# Editing a nanobody against an HMA domain-containing protein

The target, an HMA domain-containing protein from Bacteroidota: MSHHVYKEEYVLVFRTNVKNKRHVKSISPLLDGHTSIIKWNIDLGDIDNVLRIEATQPECAPVIALLQQAGYACEELTD

The starting nanobody, numbered sequentially rather than by an antibody scheme: QVQLQESGGGLVQAGGSLRLSCAASGNIKGLYRIGWYRQAPGKEREFVAAIRRSGRTQYADSVKGRFTISRDNAKNTVYLQMNSLKPEDTAVYYCASGGGEYWGQGTQVTVSS

Every structure here, and every gain, loss or tie, is a computational estimate rather than a measurement.

## 1. What comes of giving the binder lysine in place of Arg53 and phenylalanine in place of Tyr102?

Prediction: The mutant ranks better and becomes the parent sequence. In CDR2, Lys53 rests against the target's Asp79, which arginine only grazed. In CDR3, Phe102 lacks the hydroxyl that hydrogen-bonded to target Glu54, and just brushes target Arg52. The closer fit at 53 may outweigh that lost bond, but neither edit is isolated.

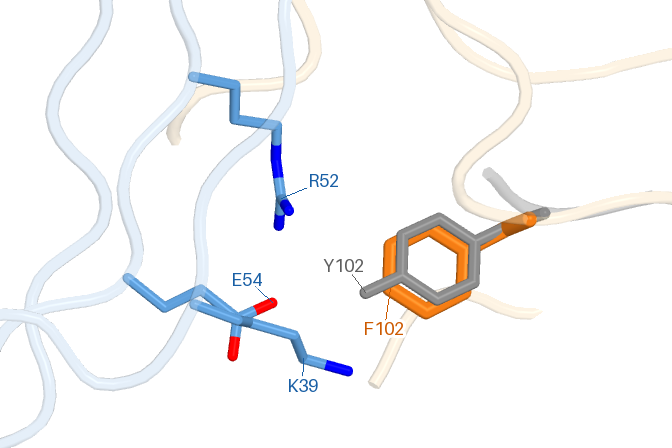
Phenylalanine in place of Tyr102 near target Lys39, Arg52 and Glu54, with the old side chain gray, the new one orange and the target's residues blue. These views use one predicted model apiece and draw its polar contacts as dashes; only those that persist from model to model count as bonds in the text.

## 2. How does the binder fare with alanine in place of Arg33 and methionine in place of Glu101?

Prediction: It ranks far worse, with no reliable binding pose. In the parent sequence, CDR1's Arg33 forms salt bridges with target Asp43 and Asp46, while CDR3's Glu101 hydrogen-bonds to target Asn41 and lies against target Arg52. Both replacements remove a charge that complements its surroundings, so either could be responsible.

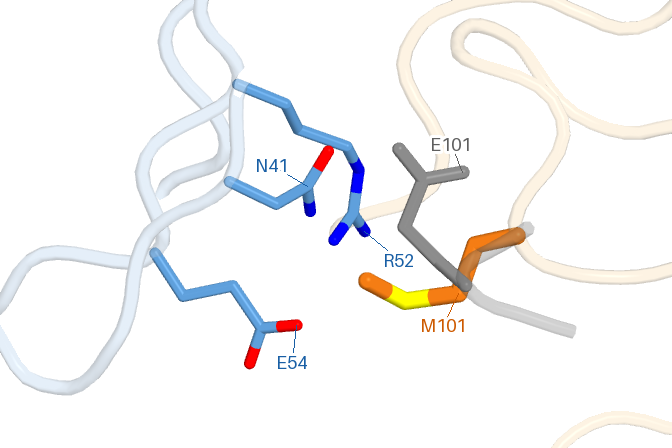
Methionine in place of Glu101, with target Asn41, Arg52 and Glu54.

## 3. What about aspartate in place of Glu101 alone?

Prediction: This edit is computed to be unfavorable, and the pose becomes uncertain. Aspartate keeps the negative charge but is one carbon shorter. With this parent's loops, it may struggle to reproduce glutamate's contacts with target Asn41 and Arg52.

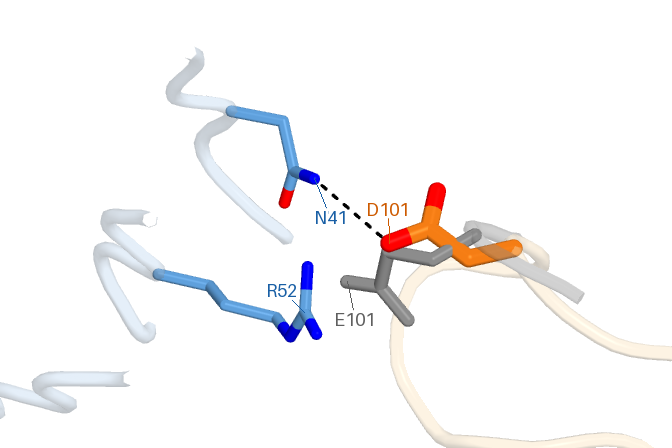
Aspartate in place of Glu101, with target Asn41 and Arg52.

## 4. What follows from phenylalanine in place of Tyr32 and valine in place of Lys53?

Prediction: A large predicted loss follows, and no dependable pose emerges. CDR1's Tyr32 lies against target Val13, Val50 and Leu77 and hydrogen-bonds to target Asp43. Phenylalanine keeps the ring but lacks the hydroxyl, while valine removes the positive charge beside target Asp79. Their separate costs are unknown.

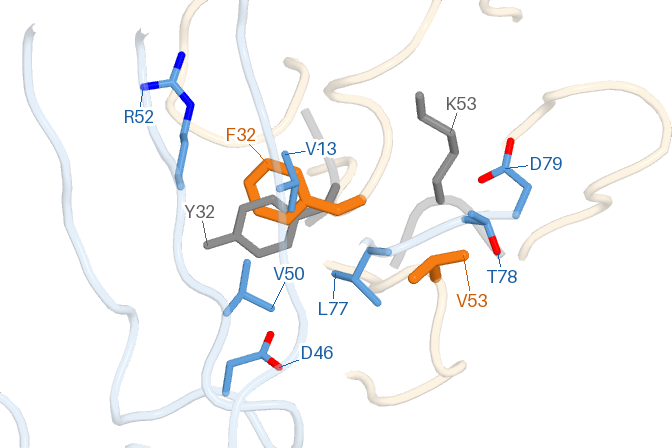
Phenylalanine in place of Tyr32 and valine in place of Lys53, with target residues including Val13, Val50, Leu77 and Asp79.

## 5. What happens with methionine in place of Gly30, valine in place of Ser97 and aspartate in place of Glu101?

Prediction: The mutant ranks far better, and all three edits enter the parent sequence. Gly30 hardly reached the target, whereas Met30 lays a flexible, nonpolar chain against target Val11 and Arg52. Nearby in CDR1, Asn27 gains contact with target Val11, and Lys29 with Val11 and Val13.

Asp101 gives up the hydrogen bond to target Asn41, still touching it, and forms a salt bridge with target Arg52. Position 97 makes no lasting target contact before or after. Since aspartate alone was unfavorable, the gain seems to need one or both companion edits.

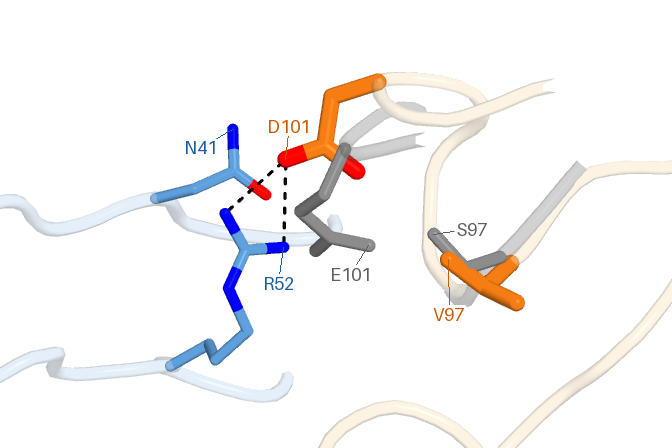
Aspartate in place of Glu101 and valine in place of Ser97, with target Asn41 and Arg52.

## 6. Where do asparagine in place of Arg56 and serine in place of Gly99 leave the binder?

Prediction: They leave it ranked far worse, without a trustworthy pose. CDR2's Arg56 leans on target Ile47, and the backbone of CDR3's Gly99 hydrogen-bonds to target Asp43. Asparagine has less reach, and even serine's small side chain could crowd a close backbone approach.

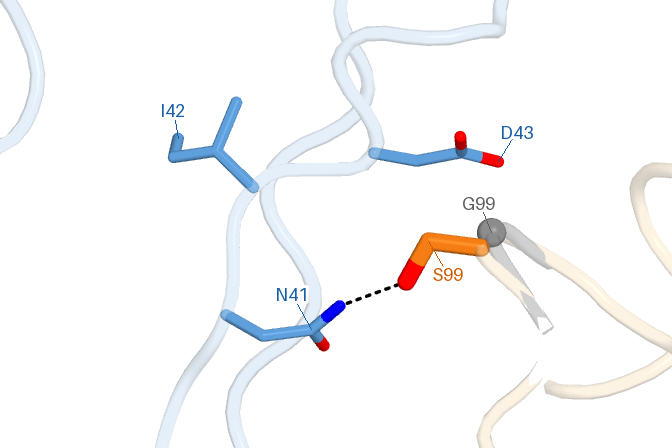
Serine in place of Gly99, with target Asn41, Ile42 and Asp43.

## 7. How do leucine in place of Met30, glutamate in place of Asp101 and tyrosine in place of Phe102 compare?

Prediction: Together they bring a predicted loss. Leu30 touches target Val11 and Arg52, as methionine did. Glu101 keeps the salt bridge to target Arg52 and hydrogen-bonds to Asn41. Tyr102 trades contact with target Arg52 for hydrogen bonds to Lys39 and Glu54. These reasonable-looking contacts do not explain the drop.

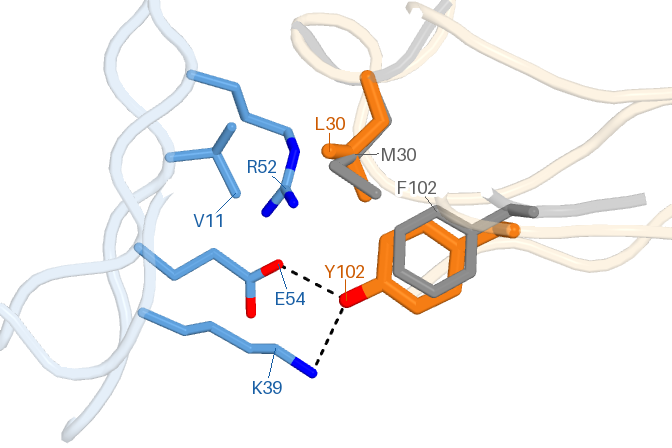
Leucine in place of Met30 and tyrosine in place of Phe102, with target Val11, Lys39, Arg52 and Glu54.

## 8. And tyrosine in place of Phe102 by itself?

Prediction: This mutant ranks better and takes over as the parent sequence. The ring stays against target Arg52 and now also meets Glu54, to which the hydroxyl hydrogen-bonds. Elsewhere, binder Met30 reaches target Glu54, Arg33 hydrogen-bonds to the backbone of target Gly45, and Gly98's backbone bonds to target Arg52.

Tyrosine appears to suit this charged patch by offering both a flat face and a polar tip. That points to Leu30, Glu101 or their combination as the previous mutant's problem.

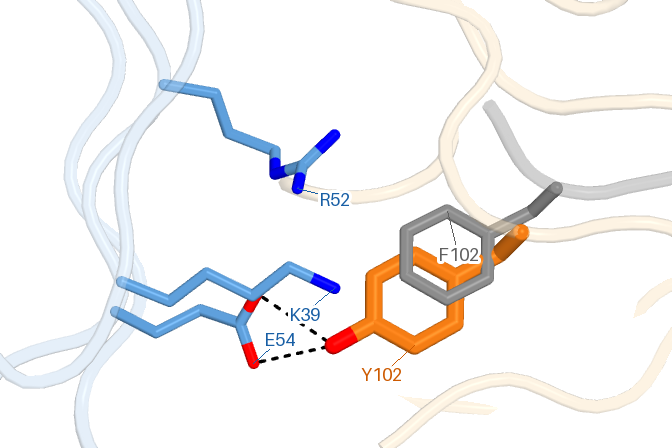
Tyrosine in place of Phe102, with target Lys39, Arg52 and Glu54.

## 9. What does glutamine in place of Tyr102 do?

Prediction: The edit is computed to be strongly unfavorable. Glutamine can form hydrogen bonds, yet it holds no stable contact where tyrosine met target Arg52 and Glu54. CDR1 also loses some contact with target Asp43, Gly45 and Glu54. With phenylalanine serviceable and tyrosine better, the ring probably matters more than polarity alone.

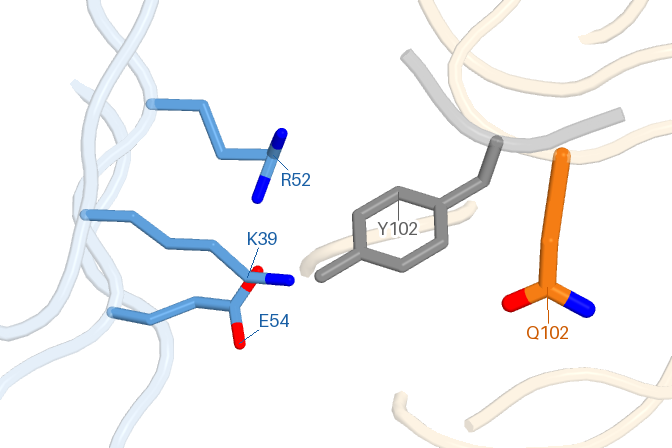
Glutamine in place of Tyr102, with target Lys39, Arg52 and Glu54.

## 10. What results from alanine in place of Arg33, leucine in place of the binder's Arg52 and arginine in place of Gly100?

Prediction: The result is a large predicted loss, with no credible pose. The binder's Arg52, in CDR2, forms salt bridges with target Asp46, Asp48 and Asp79, and Arg33 pairs with Asp43 and Asp46. Removing both plausibly leaves this acidic cluster without its main partners. Arg100 also adds bulk where glycine only skimmed target Asn41.

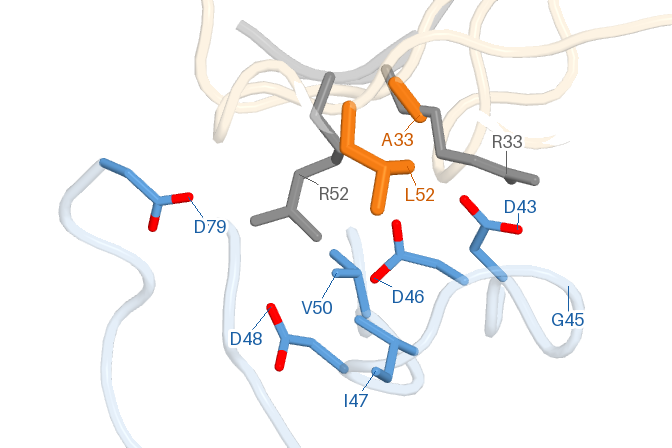
Leucine in place of binder Arg52 and alanine in place of Arg33, overlaid on the earlier pose, with target residues including Asp43, Asp46, Asp48 and Asp79.

## 11. How does the design respond to phenylalanine in place of Lys53 and glutamate in place of Asp101?

Prediction: It ranks far worse. Phe53, like lysine in the current parent, scarcely meets target Asp79. Asp101 bridges both target Lys39 and Arg52, despite the like charge of nearby Glu54. Glutamate keeps the Arg52 bridge and the Asn41 hydrogen bond but loses Lys39.

Binder Gly98 also loses its bond to target Arg52, and Tyr102 no longer rests on Arg52 and Glu54. The longer acid may unsettle CDR3, though Phe53 could share the blame.

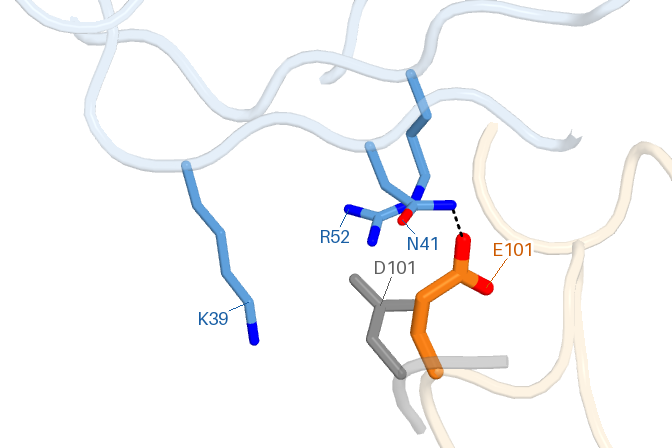
Glutamate in place of Asp101, with target Lys39, Asn41 and Arg52.

## 12. What about arginine in place of Lys29, serine in place of Met30 and tyrosine in place of Gly99?

Prediction: The combination is computed to be highly unfavorable, and its pose is unresolved. Lys29 lies across target Val11 and Val13 and forms a salt bridge with Glu76, which arginine could in principle retain. Serine is too small to match Met30's coverage, and tyrosine may obstruct Gly99's backbone bond to target Asp43.

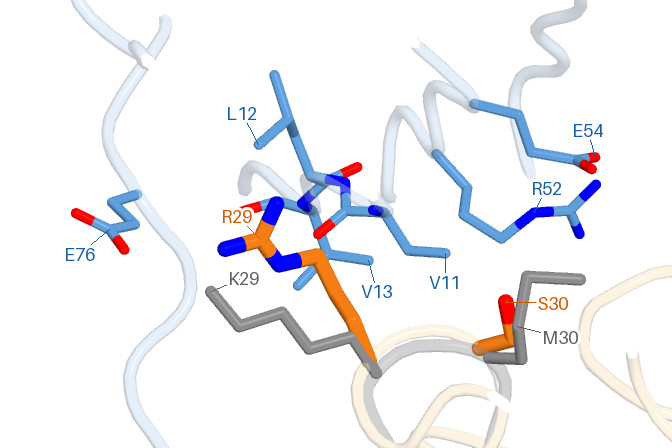
Arginine in place of Lys29 and serine in place of Met30, overlaid on the earlier pose, with target residues including Val11, Val13, Arg52 and Glu76.

## 13. What is the effect of asparagine in place of Ser54, lysine in place of Arg56 and asparagine in place of Gly100?

Prediction: The ranking is essentially unchanged, and the parent sequence stays. Binder position 54 grazes target Asp79 either way. Lys56 lets go of target Ile47, Asn100 loses glycine's faint touch on target Asn41, and Tyr102 no longer lies against target Arg52 and Glu54. The edited positions seem peripheral, although opposing effects could cancel.

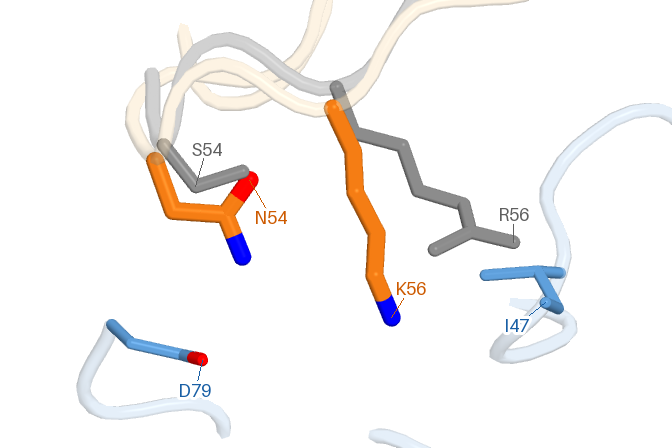
Lysine in place of Arg56 and asparagine in place of Ser54, with target Ile47 and Asp79.

## 14. How do tyrosine in place of Lys29, arginine in place of Gly98 and leucine in place of Asp101 fare?

Prediction: They rank far worse and yield no convincing pose. Tyrosine cannot replace Lys29's salt bridge to target Glu76, nor leucine Asp101's bridges to target Lys39 and Arg52. Arg98 brings bulk and positive charge where glycine's backbone bonded to target Arg52. Any of these could contribute.

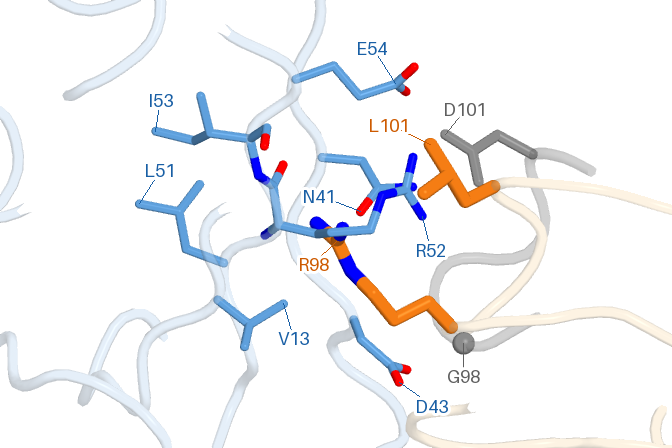
Arginine in place of Gly98 and leucine in place of Asp101, overlaid on the earlier pose, with target residues including Asn41, Arg52 and Glu54.

## 15. What comes of asparagine in place of Gly98 and tryptophan in place of Asp101?

Prediction: The predicted loss is large, and the binder has no well-defined placement. Tryptophan puts a big, neutral ring system where a small acid engaged target Lys39, Asn41 and Arg52. Asparagine may separately disturb Gly98's backbone bond to target Arg52.

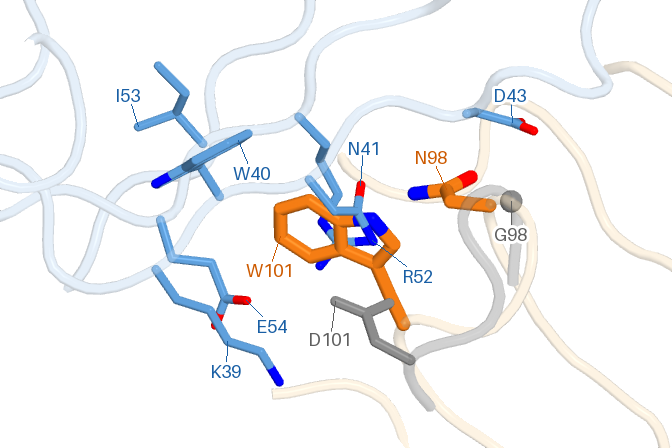
Tryptophan in place of Asp101 and asparagine in place of Gly98, overlaid on the earlier pose, with target residues including Lys39, Asn41 and Arg52.

## 16. What happens with lysine in place of Arg33 and tyrosine in place of Asp101?

Prediction: This mutant ranks far worse. Lys33 preserves the salt bridges to target Asp43 and Asp46 but not arginine's bond to the Gly45 backbone. Tyr101 hydrogen-bonds to target Arg52 and Glu54, yet cannot supply aspartate's salt bridges. Binder Tyr32 also loses target Asp43, and binder Arg52 sits less closely against target Asp46. The new hydrogen bonds apparently fail to compensate.

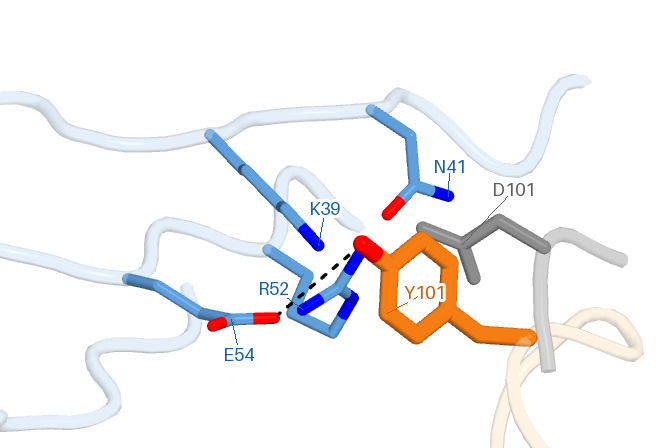
Tyrosine in place of Asp101, with target Lys39, Asn41, Arg52 and Glu54.

## 17. What does tyrosine in place of Lys53 do?

Prediction: It is computed to be unfavorable. Lysine's light touch on target Asp79 disappears, and binder Tyr102 slips off target Arg52. Losing a positive charge near an acidic patch may matter, but such sparse contacts offer only a partial explanation.

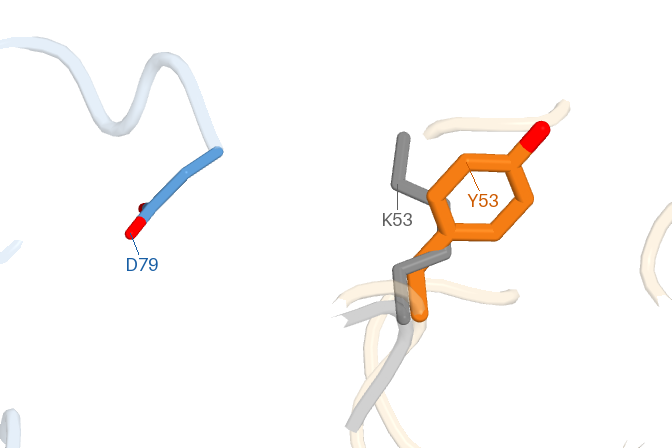
Tyrosine in place of Lys53, with target Asp79.

## 18. Where do leucine in place of Asn27, glutamine in place of Tyr32 and phenylalanine in place of Arg56 lead?

Prediction: They lead to a steep predicted loss and no reliable pose. Asn27 touched target Val11, and Arg56 target Ile47. Tyr32 had broader contacts, covering target Val50 and Leu77 while bonding to Asp43. Its missing ring is a plausible cause, though not an isolated one.

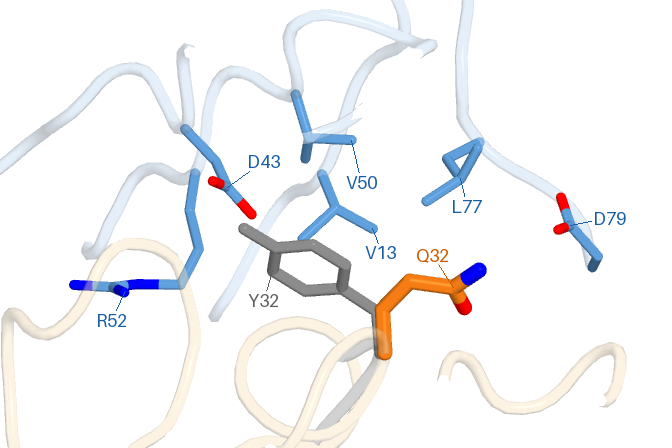
Glutamine in place of Tyr32, overlaid on the earlier pose, with target residues including Asp43, Val50 and Leu77.

## 19. How does the binder rank with threonine in place of Tyr32, phenylalanine in place of Gln58 and isoleucine in place of Gly99?

Prediction: It ranks far worse, and its position on the target is uncertain. Threonine has a hydroxyl but lacks tyrosine's reach toward target Asp43. Phenylalanine's side chain cannot reproduce the hydrogen bond from CDR2's Gln58 to the target's Gly45 backbone, and isoleucine may crowd position 99. The causes cannot be separated.

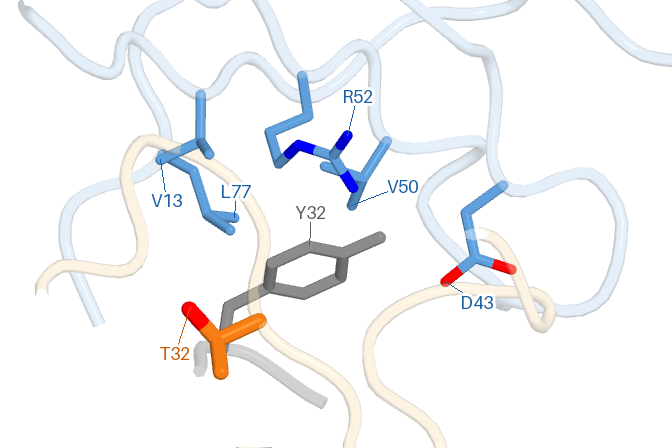
Threonine in place of Tyr32, overlaid on the earlier pose, with target residues including Asp43, Val50 and Leu77.

## What this target wants from a binder

The best design overall is mutant 8: QVQLQESGGGLVQAGGSLRLSCAASGNIKMLYRIGWYRQAPGKEREFVAAIRKSGRTQYADSVKGRFTISRDNAKNTVYLQMNSLKPEDTAVYYCAVGGGDYWGQGTQVTVSS

It ranks far better than the start and has a confidently predicted interface. It carries methionine in place of Gly30, lysine in place of Arg53, valine in place of Ser97 and aspartate in place of Glu101, with Tyr102 restored.

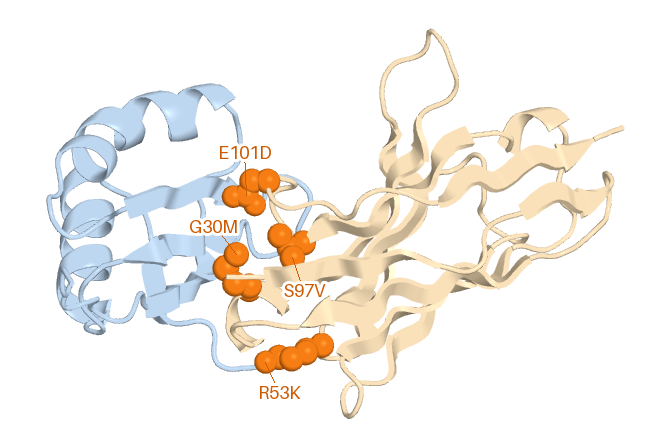
The final complex, with the target pale blue, the binder pale orange and the side chains that differ from the start as orange spheres.

The predictions favor positive charge facing the target's Asp43, Asp46, Asp48 and Asp79, supplied by binder Arg33 and Arg52, with Lys53 at the edge. They favor long side chains, binder Lys29 and Met30, over target Val11, and Tyr32 to cover target Val50 and Leu77 while bonding to Asp43.

In CDR3, they favor aspartate at 101 facing target Lys39 and Arg52, provided it comes with the edits that accompanied it, and tyrosine at 102 against target Arg52 and Glu54. Glycines at 98 and 99 appear to leave room for backbone hydrogen bonds.

The predictions argue most directly against losing the ring at 102 or putting tyrosine at 53. Removing the paired charges, replacing Tyr32 and enlarging Gly98 or Gly99 also look risky, although that evidence comes from combined edits.